A binder for this site has to hold exposed hydrophobic side chains, charged groups of both signs and stretches of open backbone, all on a surface made of strands and loops. Covering the greasy parts is useful only if the polar groups next to them still find partners. The target is a spore coat protein U domain-containing protein from Pseudooceanicola, possibly just one domain of it. Nothing here is measured experimentally: the structures and the effects on binding are all computational predictions.

Target sequence: MRFLILALAACPAPMMAEGARMTLSCEVQTVCTQDGACKAAQDGREITVTPNNIDASGLGTYGVVIDGKGNETKGLSRTGPFLWQIGSYQIQTLTLTGETTALMIRQDTTPNGVVAPNAAVDFLTCEVTF

Starting 71-residue minibinder: DEEREELKKLVISLLLSEKNFIDVKFDEEDPDKLYVTYKNKNGEEMNKPIYIPDDRKDAIEMVNMVIDFAR

Structure prediction before any mutation:
């Protein structure tokens, strides 16, 4: 009798986001490298910004999730720039530049932390929701 | 519940205290969703959906995010 109750309700509840957040459903319009060369792109990018520990001016820490990958970031304001590192290899920022526009900057670094010459700017068009 | 309704009233009050915010309406089907109408910096009327967080601190922070975004 007890062994027949192994059919647990294994339906996981959806992970509902309950706190303050800003969601950006973006398309990358243009990618420009540090030499000024630009080319068109049309990659989707889904971004969520969540304040973690901020003061009244919006300065503090934010969670920035990009296409399901989370980053703990430092933000200067509620609309950015938000700054984080990918391992020891790259620095990234995200900034909202308008109601439908944002910039991401990606900069490769060297082993000694000096910013390498490889960098790119992604120009994003976004729909922002709260 | 009574706390939830008071929180909704607080959110509306905070949003409409800003000069560029014009109106707030609740969604007909989702009691935790509202639509805010505001004028952007170009003078255009914009309408955006907003989900109200469960917690009061989070709801106030969501309002601050919306206000800063719309400025």
């Amino acid at each position: 009798m007890r062994f027949l109750i192994l059919a647990l309700a294994a339906c996981p509840a959806p992970m509902m986001a309950e706190g303050a957040r800003m969601t950006l459903s973006c398309e990358v319009q243009t990618v420009c490298t540090q030499d000024g060369a630009c080319k068109a792109a049309q990659d989707g990018r889904e971004i969520t910004v969540t304040p973690n520990n901020i003061d009244a001016s919006g300065l503090g820490t934010y969670g920035v999730v990009i296409d399901g990958k989370g980053n703990e970031t430092k933000g200067l304001s509620r609309t950015g720039p938000f700054l984080w590192q990918i391992g020891s290899y790259q620095i990234q920022t995200l900034t909202l530049t308008g109601e439908t526009t944002a910039l991401m900057i990606r900069q490769d670094t060297t082993p000694n932390g000096v910013v390498a010459p490889n960098a790119a700017v992604d120009f994003l068009t976004c729909e922002v929701t709260f | 519940d009574e706390e939830r309704e008071e929180l909704k009233k607080l959110v509306i009050s905070l949003l409409l205290s800003e000069k560029n915010f014009i109106d707030v309406k609740f969604d007909e089907e989702d009691p935790d969703k509202l639509y805010v109408t505001y004028k952007n910096k170009n003078g255009e009327e914009m309408n955006k959906p907003i989900y109200i967080p469960d917690d009061r601190k989070d709801a106030i922070e969501m309002v601050n995010m919306v206000i800063d975004f719309a400025r």

In the starting model, the binder's strand 3 pairs with the end of the target chain at F130, and its strand 2 faces target E99. Its helix 2 lies across the target's loop around A20, the hydrophobic residues near F130, and R78. Each design makes one mutation in the baseline, the best design up to that point.

The first design changes V to Y at position 66, in helix 2, and predicted affinity decreases sharply. The valine rests against target F130, whereas with tyrosine the model finds no dependable binding arrangement. There are no new contacts to interpret, but a phenol ring is plausibly too large for the space.

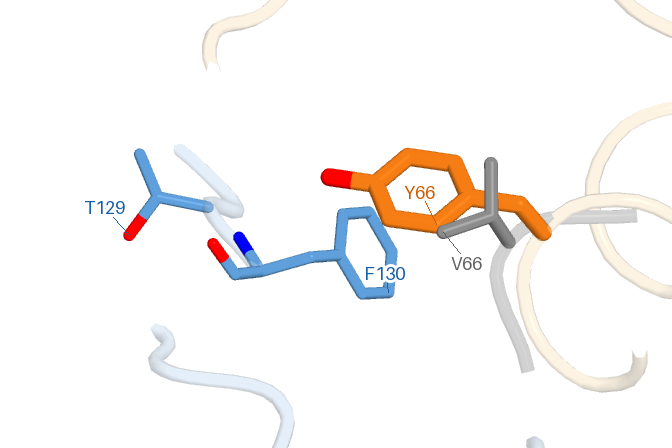
V to Y at position 66, laid onto the baseline's pose near target T129 and F130, with the old side chain gray, the new one orange and target residues blue. In every panel, a dashed line is a polar contact in that particular model; the discussion ignores those that don't recur across predictions.

F to I at position 69, further along the helix, is strongly disfavored by the calculation. The phenylalanine spans target L96, E99, V128 and F130. Isoleucine keeps E99 and F130 and picks up M22, but loses L96 and V128, and packing shifts at several other binder residues. A short, branched side chain apparently cannot cover the patch as the broad ring does.

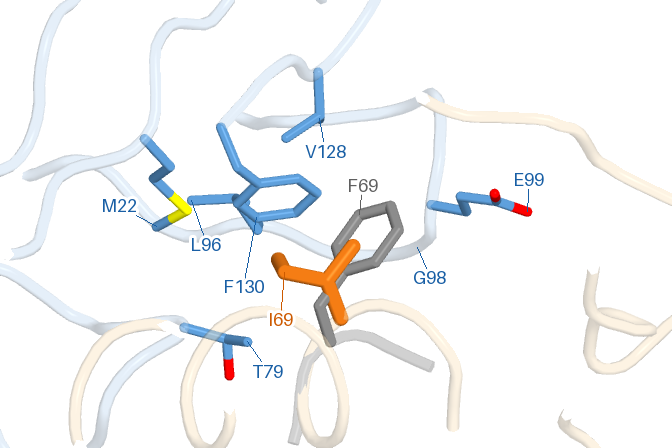
F to I at position 69, with target M22, L96, E99, V128 and F130 among the residues drawn.

With I to Y at position 50, in strand 3, the design is much less likely to bind, by the model. The isoleucine sits against target F130, and the tyrosine variant cannot be placed on the target with confidence. As at position 66, I suspect a rigid ring crowds the space that F130 needs.

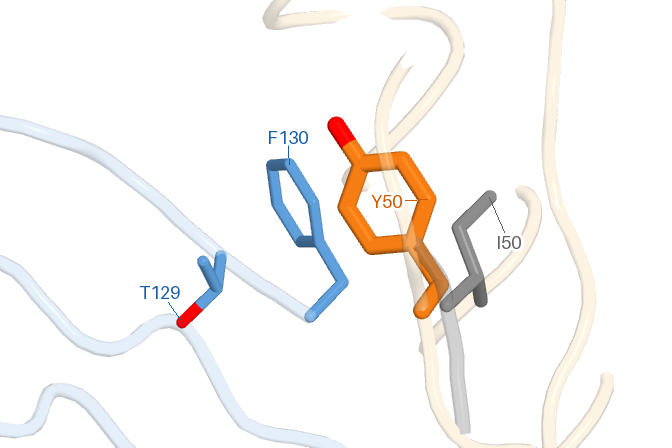
I to Y at position 50, overlaid on the baseline's pose beside target T129 and F130.

D to Q at position 68, in helix 2, is expected to hurt badly. The aspartate both lies against target R78 and forms a salt bridge with it. Glutamine still touches the arginine but is neutral, so the missing charge pair is the likely cost.

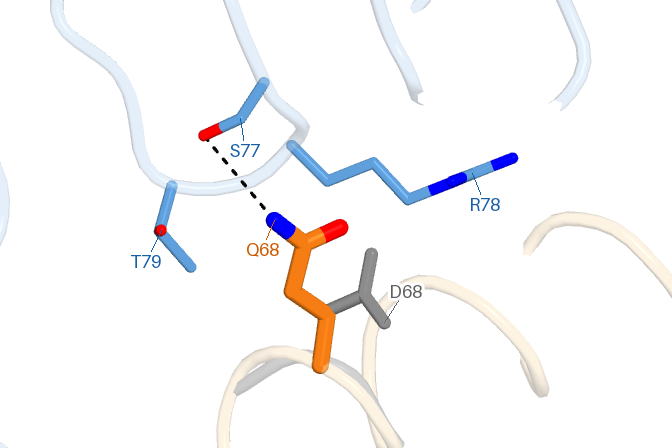
D to Q at position 68, with target S77, R78 and T79.

Predicted affinity also decreases steeply for E to R at position 61. This helix 2 glutamate makes the other salt bridge to target R78 and packs against target A20, P51 and I54. Arginine gives up all of that for hydrogen bonds to the backbone of target P51 and N52. Those seem a poor exchange, especially with a positive charge now placed near R78.

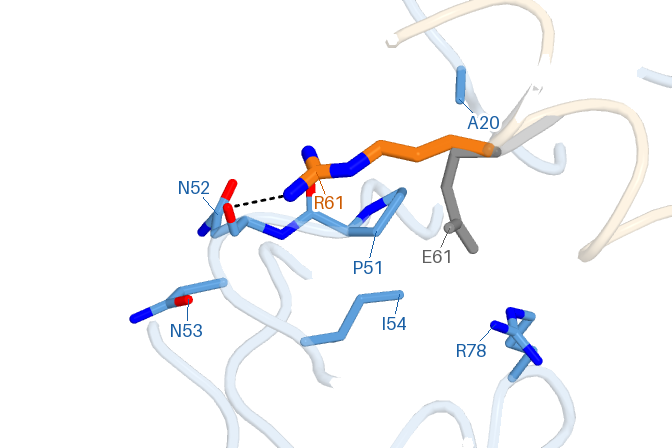
E to R at position 61, with target A20, P51, N52, I54 and R78 among the residues drawn.

Y to H at position 51, in strand 3, is favored by the calculation and becomes the baseline. Both residues make the same backbone-to-backbone hydrogen bond with target F130, so the strand pairing is preserved. The smaller polar ring may sit more comfortably at this edge, but the contacts do not explain the gain.

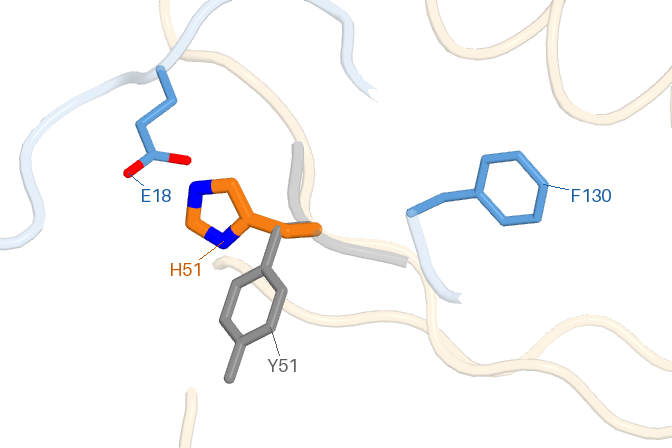
Y to H at position 51, with target E18 and F130.

In the same strand, K to F at position 48 makes the design far less likely to bind, by the model. Lysine donates a hydrogen bond to the backbone of target V128. Phenylalanine cannot, and settles against F130 instead. Extra hydrophobic contact does not seem to pay for leaving that backbone group without its partner.

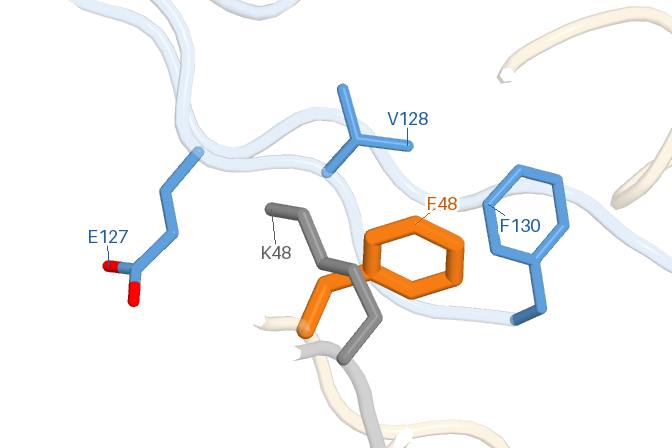
K to F at position 48, with target E127, V128 and F130.

Changing M to Q at position 62, in helix 2, is expected to help, and the mutation joins H51 in the baseline. Methionine only packs against target A20. Glutamine keeps that contact, reaches F130 and hydrogen bonds to the backbone of R21, while binder M65 shifts from A20 and R21 toward F130. The likely advantage is a neutral amide that satisfies the loop's backbone on a side chain of similar length.

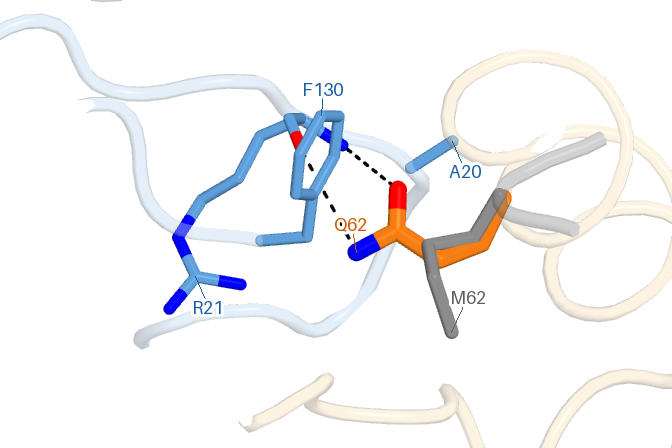
M to Q at position 62, with target A20, R21 and F130.

K to I at position 39, in strand 2, leaves predicted affinity essentially unchanged. Neither side chain makes a lasting contact with the target, which fits the indifference to losing a charge. The baseline keeps its lysine.

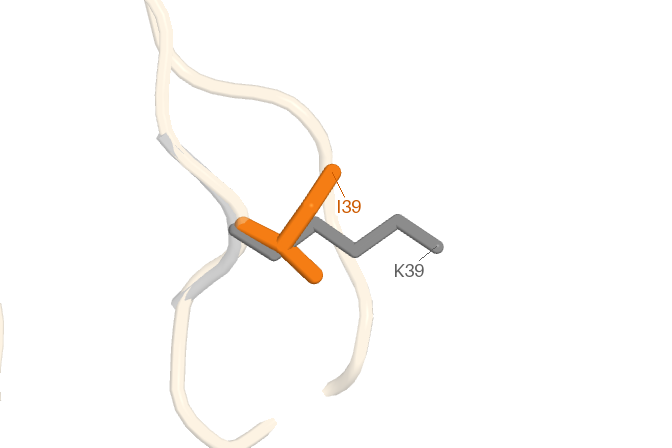
K to I at position 39, where no target residue is close enough to be drawn.

Next door, N to K at position 40 is neither favored nor disfavored. Asparagine packs against target E99 and hydrogen bonds to it; lysine keeps the packing and makes a salt bridge instead. One polar interaction probably just substitutes for another, and the mutation is not kept.

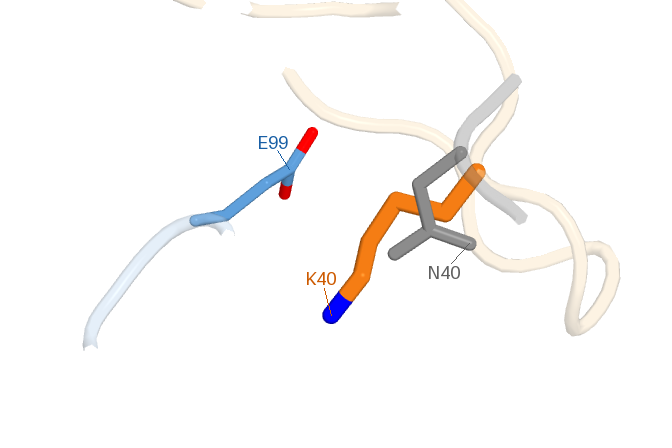
N to K at position 40, with target E99.

F to M at position 69 is expected to hurt. Methionine holds on to target E99 and F130 but lets go of L96 and V128, and binder N40 stops packing on E99. The penalty is milder than with isoleucine, perhaps because methionine is more adaptable. Both replacements lose the same two hydrophobic partners, which argues for the reach of the ring.

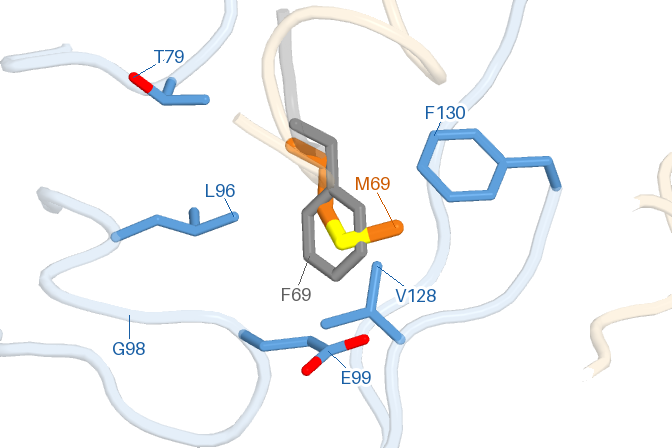
F to M at position 69, with target L96, E99, V128 and F130 among the residues drawn.

The calculation heavily disfavors Q to R at position 62. Arginine still packs on target A20 and F130, but trades the hydrogen bond to the R21 backbone for bonds to the backbone of E18 and G19. Its charge ends up close to that of R21, and binder P53 and M65 lose their contacts with G19 and F130, respectively. Repulsion and extra length probably both contribute, so a hydrogen bond donor alone is not enough here.

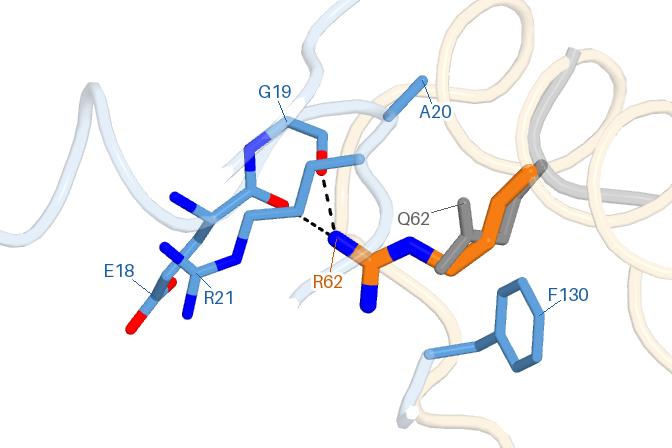
Q to R at position 62, with target E18, G19, A20, R21 and F130.

For D to E at position 58, in helix 2, predicted affinity holds about level, and aspartate stays. Both acids lie against target G19, and the longer glutamate adds a hydrogen bond to the backbone of A20. That bond may be offset by the cost of ordering a more flexible side chain.

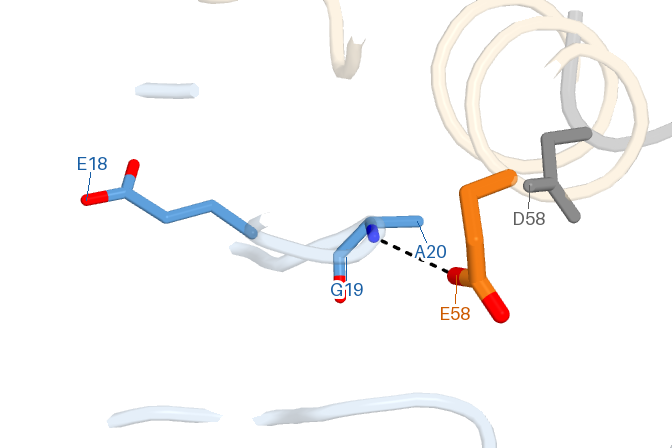
D to E at position 58, with target E18, G19 and A20.

Y to T at position 38, in strand 2, brings a large decrease in predicted affinity. Tyrosine lies against target E99 and hydrogen bonds to it, while the threonine design yields no reliable complex. Threonine also has a hydroxyl, but presumably lacks both the length to deliver it and the ring's packing surface.

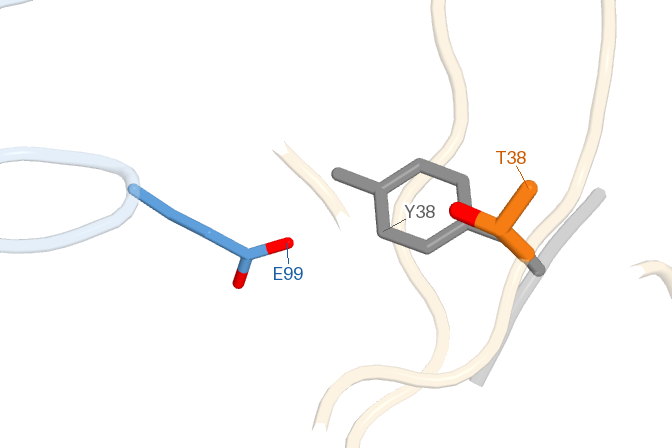
Y to T at position 38, laid onto the baseline's pose next to target E99.

D to E at position 68 leaves the design about as likely to bind, by the model, and is not adopted. Glutamate keeps the packing and the salt bridge with target R78, although binder Q62 loses touch with F130. Set beside the glutamine result, this suggests that charge matters more than length at this position.

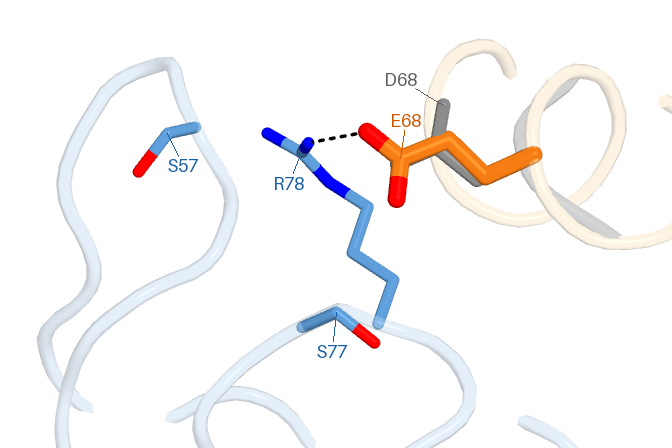
D to E at position 68, with target S57, S77 and R78.

At the same place, D to P at position 68 is expected to hurt severely. The model no longer settles on a bound structure. Proline has no charge to offer target R78 and no backbone NH to support helix 2, and either defect could be responsible.

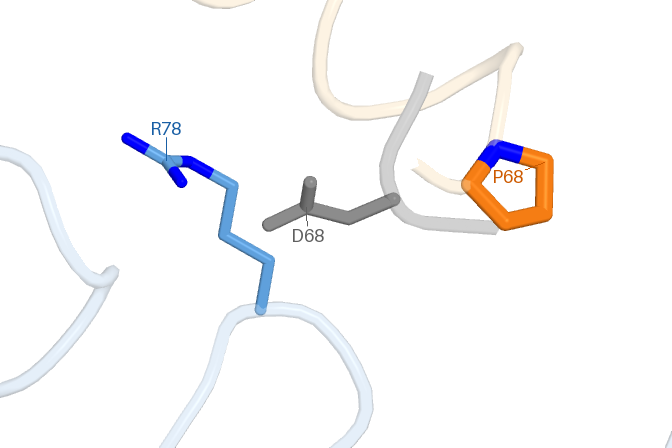
D to P at position 68, overlaid on the baseline's pose near target R78.

P to L at position 49, in strand 3, makes no appreciable difference to predicted affinity, so proline remains. Either residue only grazes target F130, and binder Q62 again loses its F130 contact. The larger side chain apparently finds little to grip.

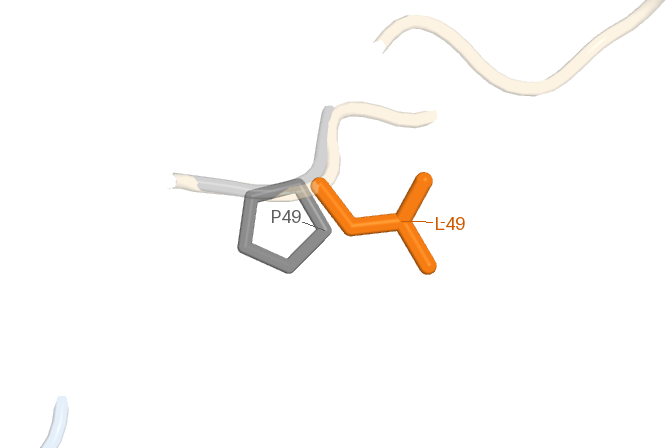
P to L at position 49, with no target residue near enough to be drawn.

With I to M at position 50, predicted affinity increases, and this design becomes the baseline. Methionine packs against target F130 as isoleucine does. What is new is at binder K48, which gains a salt bridge with target E127 and packs on V128. I infer that a flexible, unbranched side chain fits around F130 and lets the strand settle, in a way that the bulky tyrosine cannot.

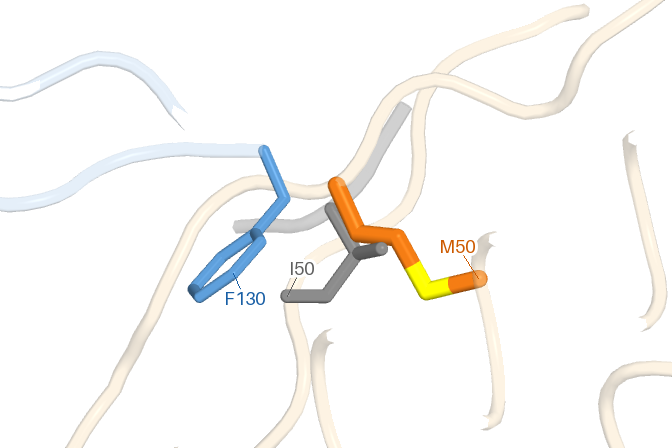
I to M at position 50, with target F130.

P to M at position 53, in the loop after strand 3, is disfavored and is not kept. Proline touches target G19, and methionine extends this to A20. Binder H51 gains a hydrogen bond to the F130 backbone but stops packing against target R21. That loss, or a loop loosened by removing proline, may outweigh the added contacts.

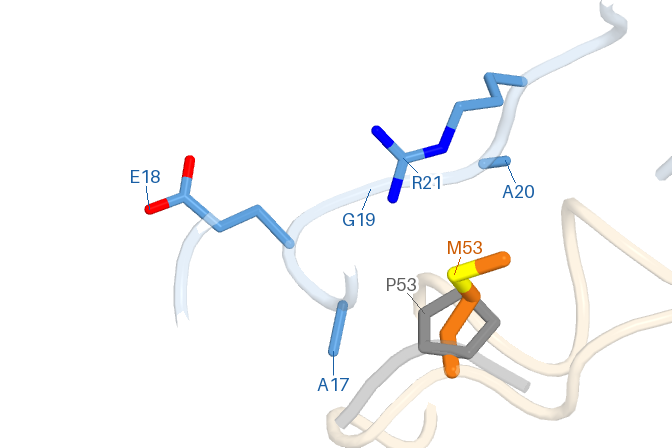
P to M at position 53, with the target loop from A17 to R21.

The best design overall carries three mutations: Y to H at position 51, M to Q at position 62 and I to M at position 50. By the model, it is far more likely to bind than the starting design, and its interface is predicted with confidence.

Final sequence: DEEREELKKLVISLLLSEKNFIDVKFDEEDPDKLYVTYKNKNGEEMNKPMHIPDDRKDAIEQVNMVIDFAR

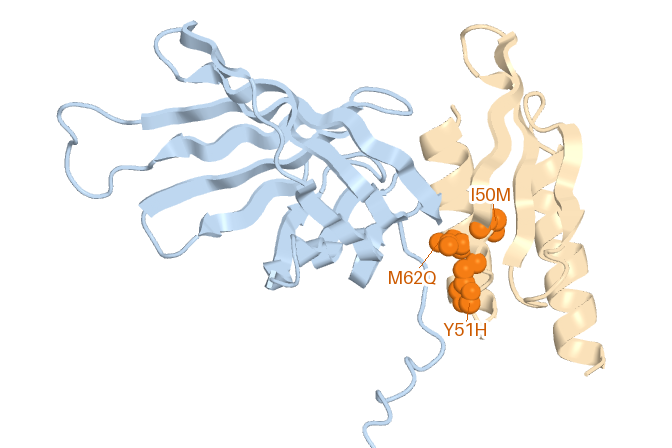
The whole final complex, with the target pale blue, the binder pale orange and the side chains that differ from the start as orange spheres.

The predictions favor a binder built around target F130, with strand 3 pairing to its backbone and binder M50, Q62, M65, V66 and F69 gathered about it. Position 69 does best with phenylalanine, which also reaches target L96 and V128. Positions 50 and 66 prefer aliphatic side chains, methionine and valine respectively, and tyrosine is best avoided at both. At position 51, histidine is preferred to tyrosine.

Around that center, the calculation favors matched polar partners: acids at binder positions 61 and 68 for target R78, tyrosine at 38 for target E99, and lysine at 48 for target E127 and the V128 backbone. Position 62 suits a neutral amide that can bond to the backbone of target R21, and position 53 does better keeping its proline. Positions 39, 40, 49 and 58 tolerate the substitutions tried. The predictions argue against arginine at 61 or 62, an uncharged residue at 68, and giving up the polar anchors at 38 and 48.